# A nanobody against a LexA family protein from Tepidiforma

The binder covered a mixed surface on this LexA family protein from Tepidiforma: a largely hydrophobic helical face, a neighbouring strand bearing an arginine, and a loop with aromatic and basic side chains. All structures and effects described here came from computational prediction, and binding was never measured.

Target sequence: MRPLVSDLELLRAIAAHIEEHGVPPTYRELAQRVGIRHVSVAFYGTCRLIDRGWVRMAWFARSRAIRITDAGRAALDSATPAEVTA

Starting nanobody: QVQLVETGGGLVQAGGSLRLSCVASGGTFRLLAMGWFRQAPGKERDFVAGIDLVIDEIYYQDSVKGRFTISRDNAKNTVYLQMNSLKPEDTAVYYCKANIPDLDSPSGIIDVWGRGTLVTVSS

The two are predicted to dock like this:
């Protein structure tokens, strides 16, 4: 069964939140941004991004531990309009 | 429920070596990071060494650099701490810590701690 939100769509939402607010999103903020009613969907989606190595969690952070990795950054860059034509 | 079990502690003479192991088990979980902390009598629990398991980055407290090495088993939820050139000031209870994603926490993670293993370095 495919997920309600694609991995790339979710990664883009994390990146956009950081751009707009200067801080990583919470799971609830992420769910709101991608239009998902249940926060658990954003949580499990973030776990998929972790499994892909696109996201890590800052393990000493007391809040907002989501971080985009270099691999996640590369995935965002490779999805630009100039690269989508392939 | 994730449980961490430390092994390898004991009594060793100054200049000696010990290897600590920490095994994570129990249920379904994702390990984000694992590491070692230590607590000497009457002191706070201090960071020793850790590894970010997503990006394979390793961190050490300055006082143990060059003497301690953290490593992991590729196929297992296990980390090791090789402790060489031990000094009496390294005497402490060594605790393993792991981070796991958590839906309800403000950070998005929770800490899981082991019960600790005692390391005593005699002069």
């Amino acid at each position: 069964m495919r997920p309600l939100v694609s991995d790339l769509e979710l990664l883009r939402a994390i990146a956009a939140h950081i751009e707009e607010h200067g801080v990583p999103p919470t799971y609830r903020e992420l769910a709101q941004r991608v239009g998902i009613r249940h926060v658990s969907v954003a949580f499990y989606g973030t776990c998929r991004l972790i499994d892909r190595g696109w996201v890590r969690m800052a393990w000493f952070a007391r809040s907002r531990a989501i971080r985009i990795t270099d691999a996640g950054r590369a995935a965002l860059d490779s999805a630009t309009p100039a690269e989508v034509t392939a | 429920q994730v449980q961490l079990v430390e092994t390898g502690g004991g009594l060793v003479q100054a200049g000696g070596s010990l290897r600590l192991s920490c095994v994570a088990s129990g249920g379904t979980f994702r390990l984000l990071a694992m590491g070692w902390f230590r607590q000497a009598p009457g002191k706070e629990r201090d960071f020793v060494a850790g590894i970010d398991l997503v990006i394979d980055e390793i961190y050490y407290q300055d006082s143990v650099k060059g003497r301690f090495t953290i490593s992991r088993d590729n196929a297992k939820n296990t980390v090791y701490l090789q402790m060489n050139s031990l000094k009496p000031e390294d005497t402490a209870v060594y605790y393993c810590k792991a981070n796991i994603p958590d839906l309800d926490s403000p950070s998005g993670i929770i800490d899981v701690w082991g019960r600790g293993t005692l390391v005593t370095v005699s002069s």

Residues are numbered sequentially along each chain, not by an antibody scheme. In the starting model, the binder's CDR1 lay against the target's Cys47, Ile50, Asp51 and Met57, and CDR2 met Arg56. CDR3 reached from the target's helix at Val39 and Phe43 to its loop around Arg62, while the framework touched Trp59 and Phe60. Each step modified the best design so far and was compared with it.

## 1. V54Q+I55Q

With V54Q+I55Q, predicted affinity fell sharply. The binder's Val54 and Ile55 had rested against the target's Arg56, and against Gly53 and Thr69 respectively. Gln54 gained a hydrogen bond to the backbone of target Met57, but Gln55 only grazed Arg56, and the salt bridge from binder Asp52 to Arg56 disappeared. The new bond apparently could not repay the lost packing and charge pairing.

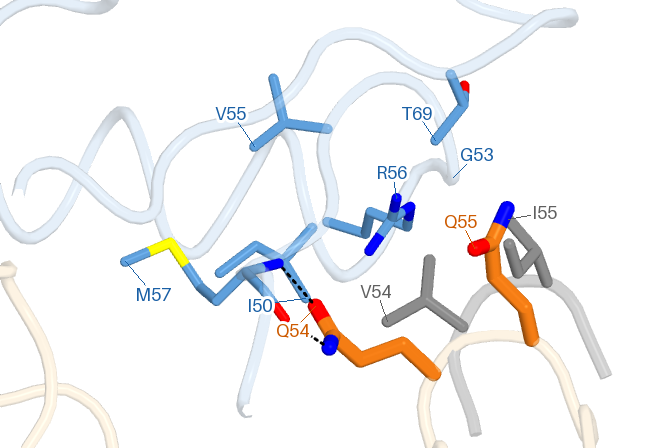
V54Q+I55Q near target Gly53, Arg56, Met57 and Thr69, with old side chains in gray, new ones in orange and target residues in blue. These views use one predicted model apiece and draw its polar contacts as dashes; the text goes by what most predictions agree on, which may be fewer bonds.

## 2. L32I+S107R

L32I+S107R left predicted binding essentially unchanged. The binder's Ile32 covered the target's Ile50 and Met57, as leucine had. Arg107 kept serine's contacts and added hydrogen bonds to the backbone of target Trp59 and Ala61, while binder Phe37 and Ile109 lost touch with target Phe60 and Trp59, respectively. Gains and losses may have cancelled, and the starting design was retained.

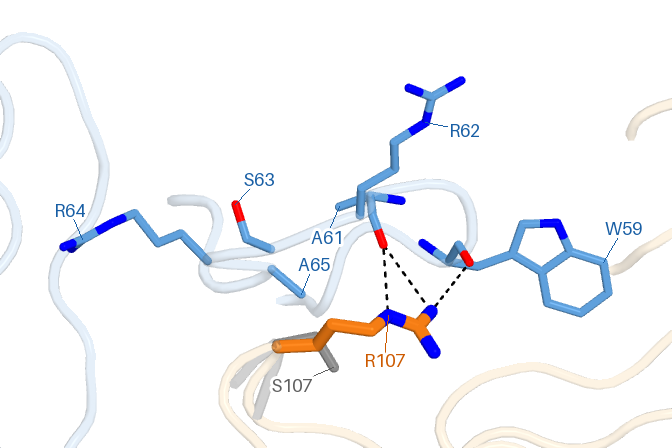
S107R beside the target loop, including Trp59, Ala61 and Arg62.

## 3. G35S+V54K+D102R

G35S+V54K+D102R gave a much poorer predicted binder. Its Ser35 newly touched the target's Trp59, and Arg102 stayed as peripheral as the aspartate before it. Lys54 met target Ile50 in place of valine's partners, Gly53 and Arg56, and binder Pro106 lost its backbone hydrogen bond to target Arg64. A lysine close to Arg56 could have been repelled, although its effect was not isolated.

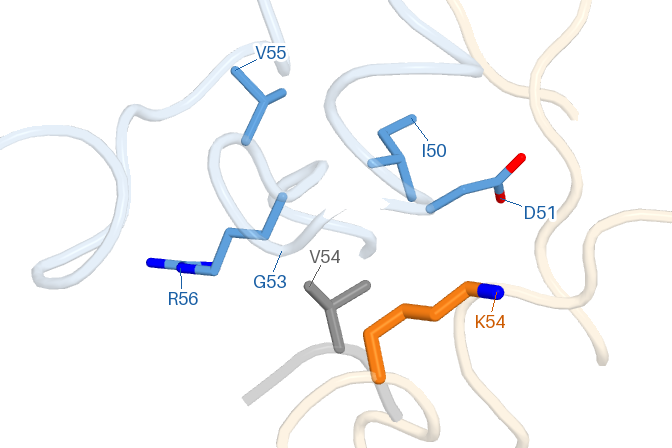
V54K near target Ile50, Gly53 and Arg56.

## 4. N99D+S107D

The predicted effect of N99D+S107D was strongly negative. The binder's Asn99 had lain against the target's Trp59, and Ser107 had touched Arg62 and Ser63 while bonding backbone to backbone with Ala65. The variant could not be placed reliably, so its contacts were unknown. Partly burying a carboxylate costs hydration, which may have mattered at either site.

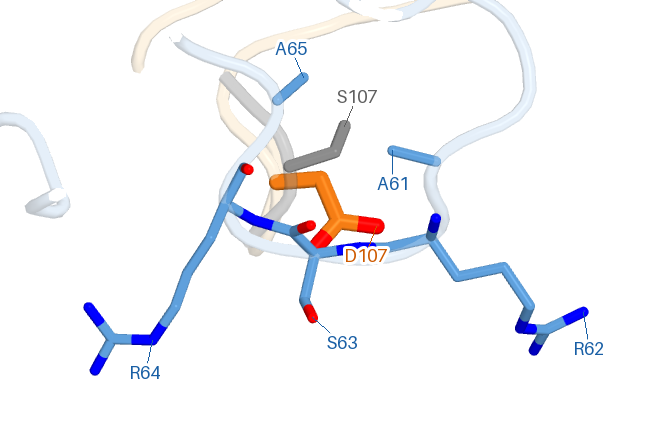
S107D near target Arg62, Ser63 and Ala65, with the variant superimposed on the earlier design's pose.

## 5. L103M+I109F+D111M

Predicted affinity rose with L103M+I109F+D111M. The binder's Met103 took over leucine's place on the target's Val39, Ser40 and Phe43, and Phe109 inherited isoleucine's contacts with Met57, Trp59 and Ala65. Position 111 had no consistent partner before or after, and binder Asn99 eased away from Trp59. A flexible methionine and a broad aromatic ring may have fitted the same surfaces more closely, but the contacts alone did not explain the gain. All three substitutions were carried forward.

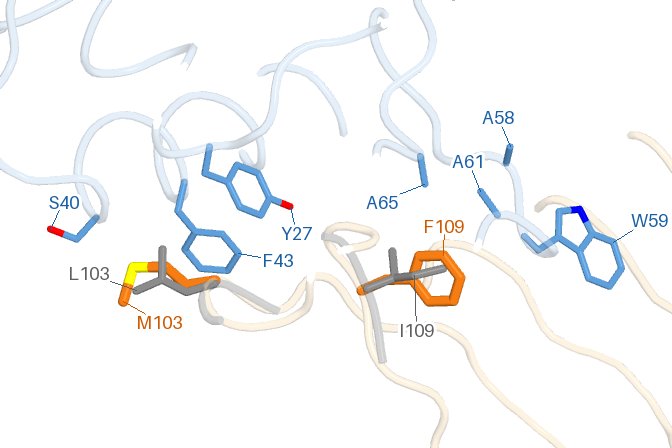
I109F and L103M with target residues including Ser40, Phe43, Trp59 and Ala65.

## 6. N99I+M103F

N99I+M103F greatly reduced predicted binding, and no dependable arrangement of the complex emerged. The binder's Asn99 had only brushed the target's Trp59, whereas Met103 had sat on the helix at Val39 and Phe43. A rigid ring may have fitted poorly where leucine and methionine were accepted, or branching at position 99 may have disturbed CDR3.

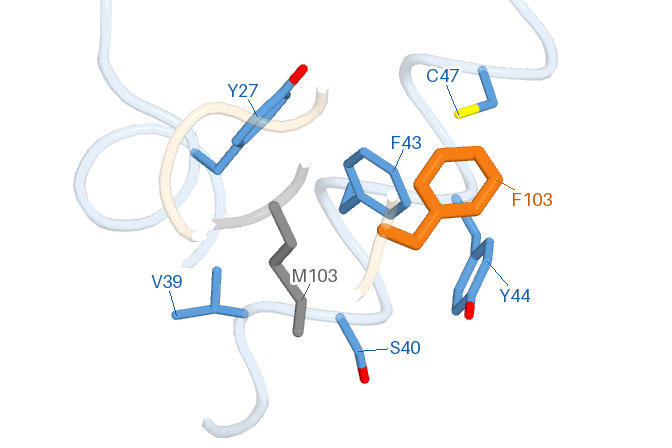
M103F overlaid on the earlier design's pose, near target Val39, Ser40 and Phe43.

## 7. D52F+I55Q

After D52F+I55Q, predicted affinity fell steeply. The binder's Phe52 lay against the target's Trp59, giving up aspartate's salt bridge to Arg56, and binder Glu57 paired with that arginine instead. Gln55 kept isoleucine's partners, but binder Val54 lost target Gly53 and Arg56, and binder Tyr59 left Trp59. A replacement salt bridge seemingly did not make up for the disturbed CDR2 packing.

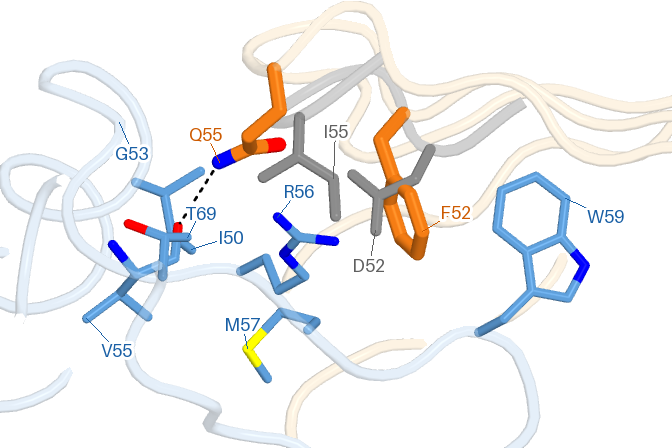
I55Q and D52F near target Arg56, Trp59 and Thr69.

## 8. V54I+S107E

V54I+S107E produced a far poorer predicted binder. Its Ile54 retained valine's contacts with the target's Gly53 and Arg56. Glu107 kept the backbone bond to target Ala65 and still touched Arg62, though without a salt bridge, and it lost Ser63. Binder Lys97 moved against target Trp59. These modest shifts did not account for so large a drop.

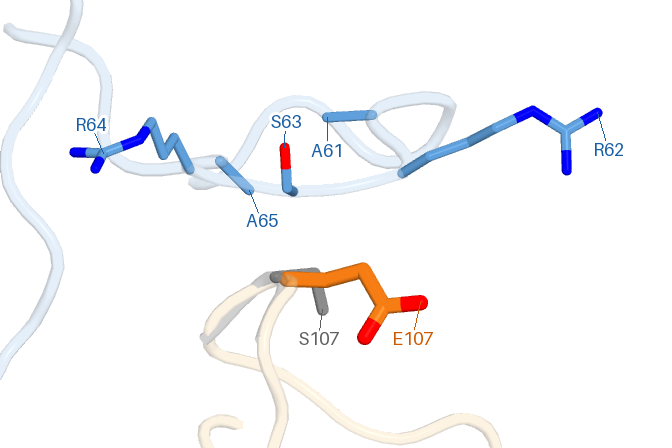
S107E beside target Arg62, Ser63 and Ala65.

## 9. P101D+G108L

Predicted binding was severely reduced by P101D+G108L, which left the binder's position uncertain. Its Pro101 had rested on the target's Phe43, and the backbone of Gly108 had hydrogen-bonded to Tyr27. Aspartate suits an aromatic face poorly, and leucine cannot easily adopt all the backbone angles open to glycine, so either substitution could have upset the loop.

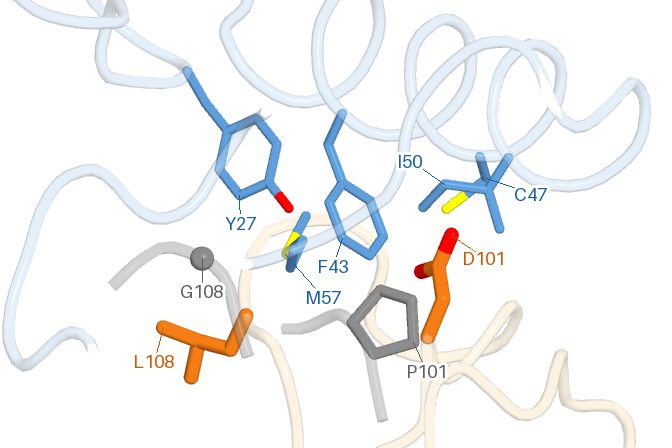
P101D+G108L near target Tyr27 and Phe43, with the variant laid onto the earlier design's pose.

## 10. G50P+K97I

The predicted effect of G50P+K97I was positive. The binder's Gly50 and Lys97 had each only skimmed the target's Trp59. Pro50 now packed against it, while Ile97 made no lasting contact. Binder Phe37 also reached Trp59 as Ala33 left it, and binder Arg30 and Asp52 added packing on target Ile50 and Arg56, respectively. Proline rings sit well against aromatic faces, and removing a nearby charge may also have helped. The pair was kept in the new best design so far.

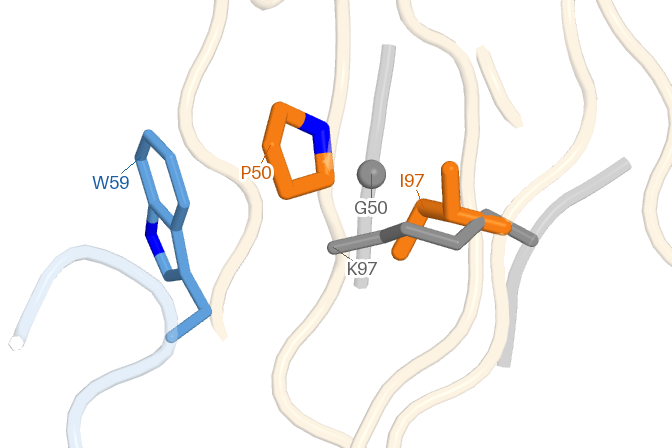
G50P+K97I beside target Trp59.

## 11. R30A+P50W+D52E

With R30A+P50W+D52E, predicted affinity fell. The binder's Ala30 still touched the target's Cys47 and Ile50 but could not form arginine's salt bridge to Asp51. Glu52 preserved the charge pair with target Arg56, without aspartate's packing. Trp50 contacted target Trp59 as proline had, while binder Tyr59 lost that contact. The missing salt bridge was a plausible cause, as was crowding by the larger ring.

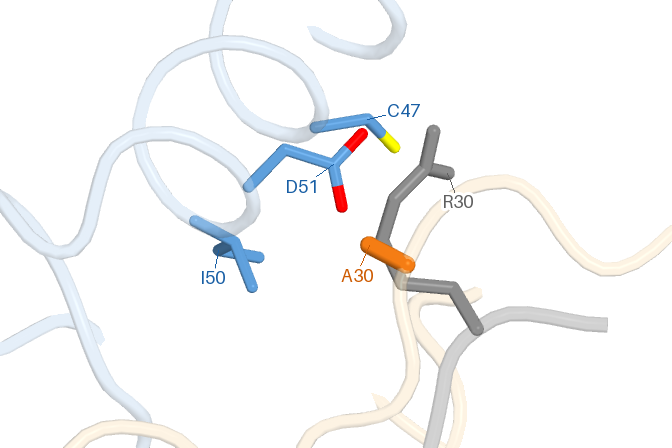
R30A near target Cys47, Ile50 and Asp51.

## 12. P101F+S107D

P101F+S107D had a strongly negative predicted effect and yielded no trustworthy binding geometry. The binder's Pro101 had nestled against the target's Phe43 and Cys47, and Ser107 against the loop at Arg62. Phenylalanine preserved hydrophobicity but added bulk and removed proline's backbone restraint. Since S107D had also accompanied the uncertain placement in step 4, it was an equally reasonable suspect.

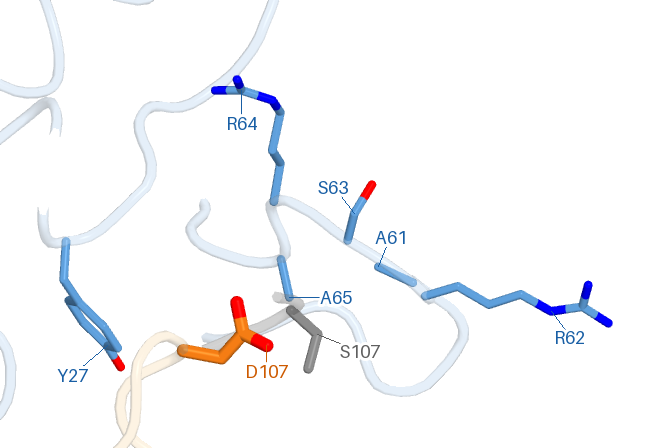
S107D near target Arg62, Ser63 and Ala65, shown with the variant superimposed on the earlier design's pose.

## 13. M103P+S107E

M103P+S107E made a much poorer predicted binder. Its Pro103 held on to the target's Phe43 but no longer reached Val39 or Ser40, suggesting that this site needed a longer side chain. Glu107 retained serine's contacts, again with no salt bridge to the nearby target arginines, and binder Pro106 slipped off target Ser63.

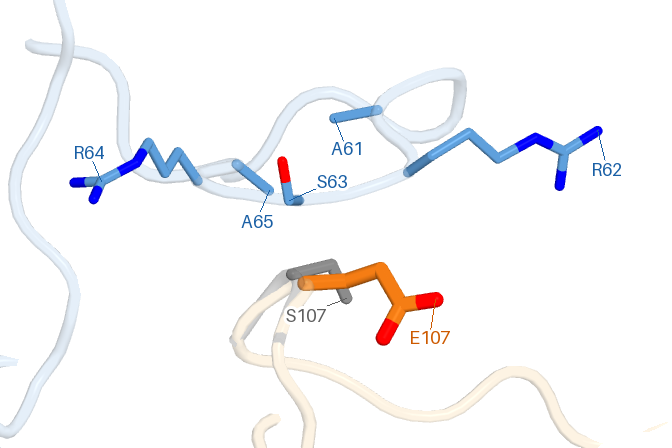
S107E alongside target Arg62, Ser63, Arg64 and Ala65.

## 14. L32I+P50N+G108R

Predicted affinity fell markedly with L32I+P50N+G108R, and the model could not settle on a placement. L32I had been tolerated in step 2, which pointed toward the other substitutions. The binder's Asn50 replaced a nonpolar ring next to the target's Trp59 with an amide, while Arg108 put a long charged chain where glycine had approached target Tyr27.

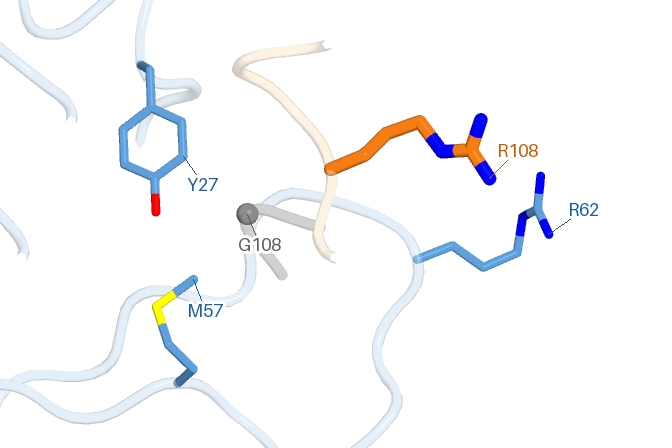
G108R near target Tyr27, Met57 and Arg62.

## 15. P106Q+S107E+G108P

P106Q+S107E+G108P greatly reduced predicted binding, leaving no reliable view of the new contacts. The backbone of the binder's Pro106, Ser107 and Gly108 had hydrogen-bonded to the target's Arg64, Ala65 and Tyr27, respectively. Removing one proline and introducing another, which lacks an amide hydrogen, probably altered the shape and bonding of this segment.

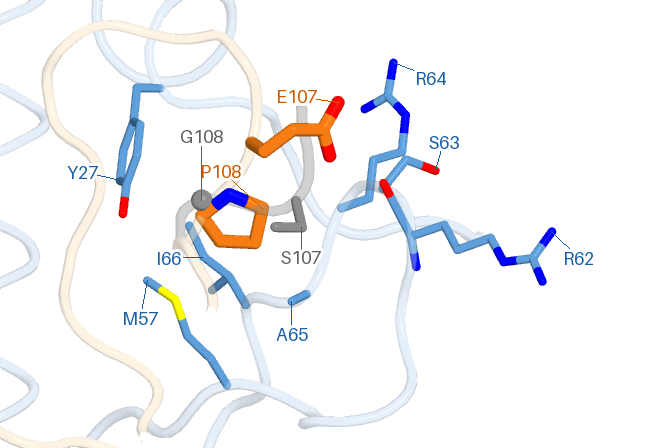
S107E and G108P near target Tyr27, Arg64 and Ala65, with the variant overlaid on the earlier design's pose.

## 16. R30L+L32Y+P101M

The predicted effect of R30L+L32Y+P101M was strongly negative. The binder's Met101 extended beyond proline's partners to the target's Tyr27, Ile50 and Met57. However, Leu30 lost the salt bridge to target Asp51 and scarcely reached Cys47, and Tyr32 kept Met57 but lost Ile50. Binder Phe47 and Phe109 left target Trp59, although Ala33 and the backbone of Ile51 engaged it. The added contacts apparently did not offset a loosened CDR1.

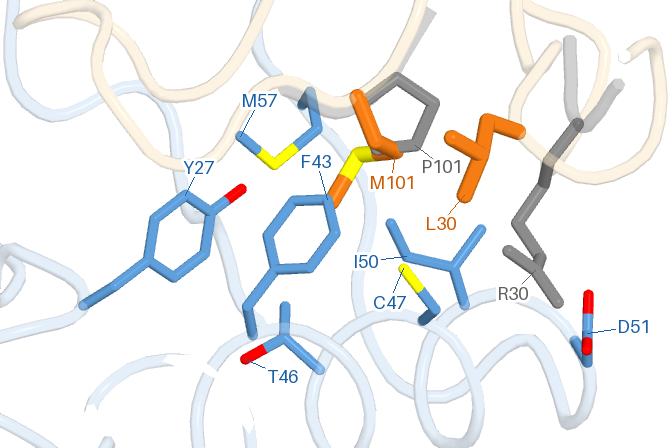
P101M and R30L near target Phe43, Cys47, Ile50 and Asp51.

## The resulting design

The best design overall came from step 10 and carried G50P+K97I+L103M+I109F+D111M. It was a far better predicted binder than the starting nanobody, with a confidently modelled interface.

Final sequence: QVQLVETGGGLVQAGGSLRLSCVASGGTFRLLAMGWFRQAPGKERDFVAPIDLVIDEIYYQDSVKGRFTISRDNAKNTVYLQMNSLKPEDTAVYYCIANIPDMDSPSGFIMVWGRGTLVTVSS

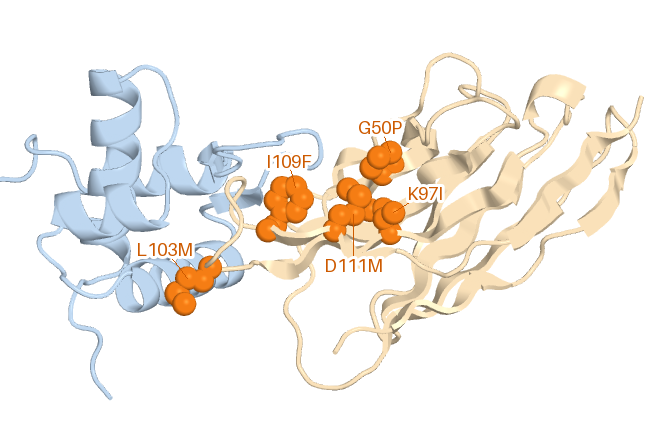
The final complex, with the target in pale blue, the binder in pale orange and side chains that differ from the start as orange spheres.

## What the target wants from a binder

Because substitutions always came in groups, preferences at single positions remain inferences. The predictions favored surrounding the target's Trp59 with ring-shaped side chains: the binder's Phe37, Phe47, Pro50, Tyr59 and Phe109. On the target's helical face they favored moderately sized nonpolar residues, with binder Met103 on Val39 and Phe43, Pro101 on Phe43 and Cys47, and leucine or isoleucine at position 32 on Ile50 and Met57.

They also favored keeping the salt bridges from binder Arg30 to target Asp51 and from binder Asp52 to target Arg56, the latter flanked by the binder's nonpolar Val54 and Ile55. Binder Pro106, Ser107 and Gly108 contributed backbone hydrogen bonds, and arginine was tolerated at 107.

The predictions argued against acidic residues at binder position 107, despite the neighbouring target arginines, and against polar replacements at 54 and 55. Every variant that replaced the binder's Arg30, Pro101 or Gly108 was also a poorer predicted binder, even when it gained contacts elsewhere.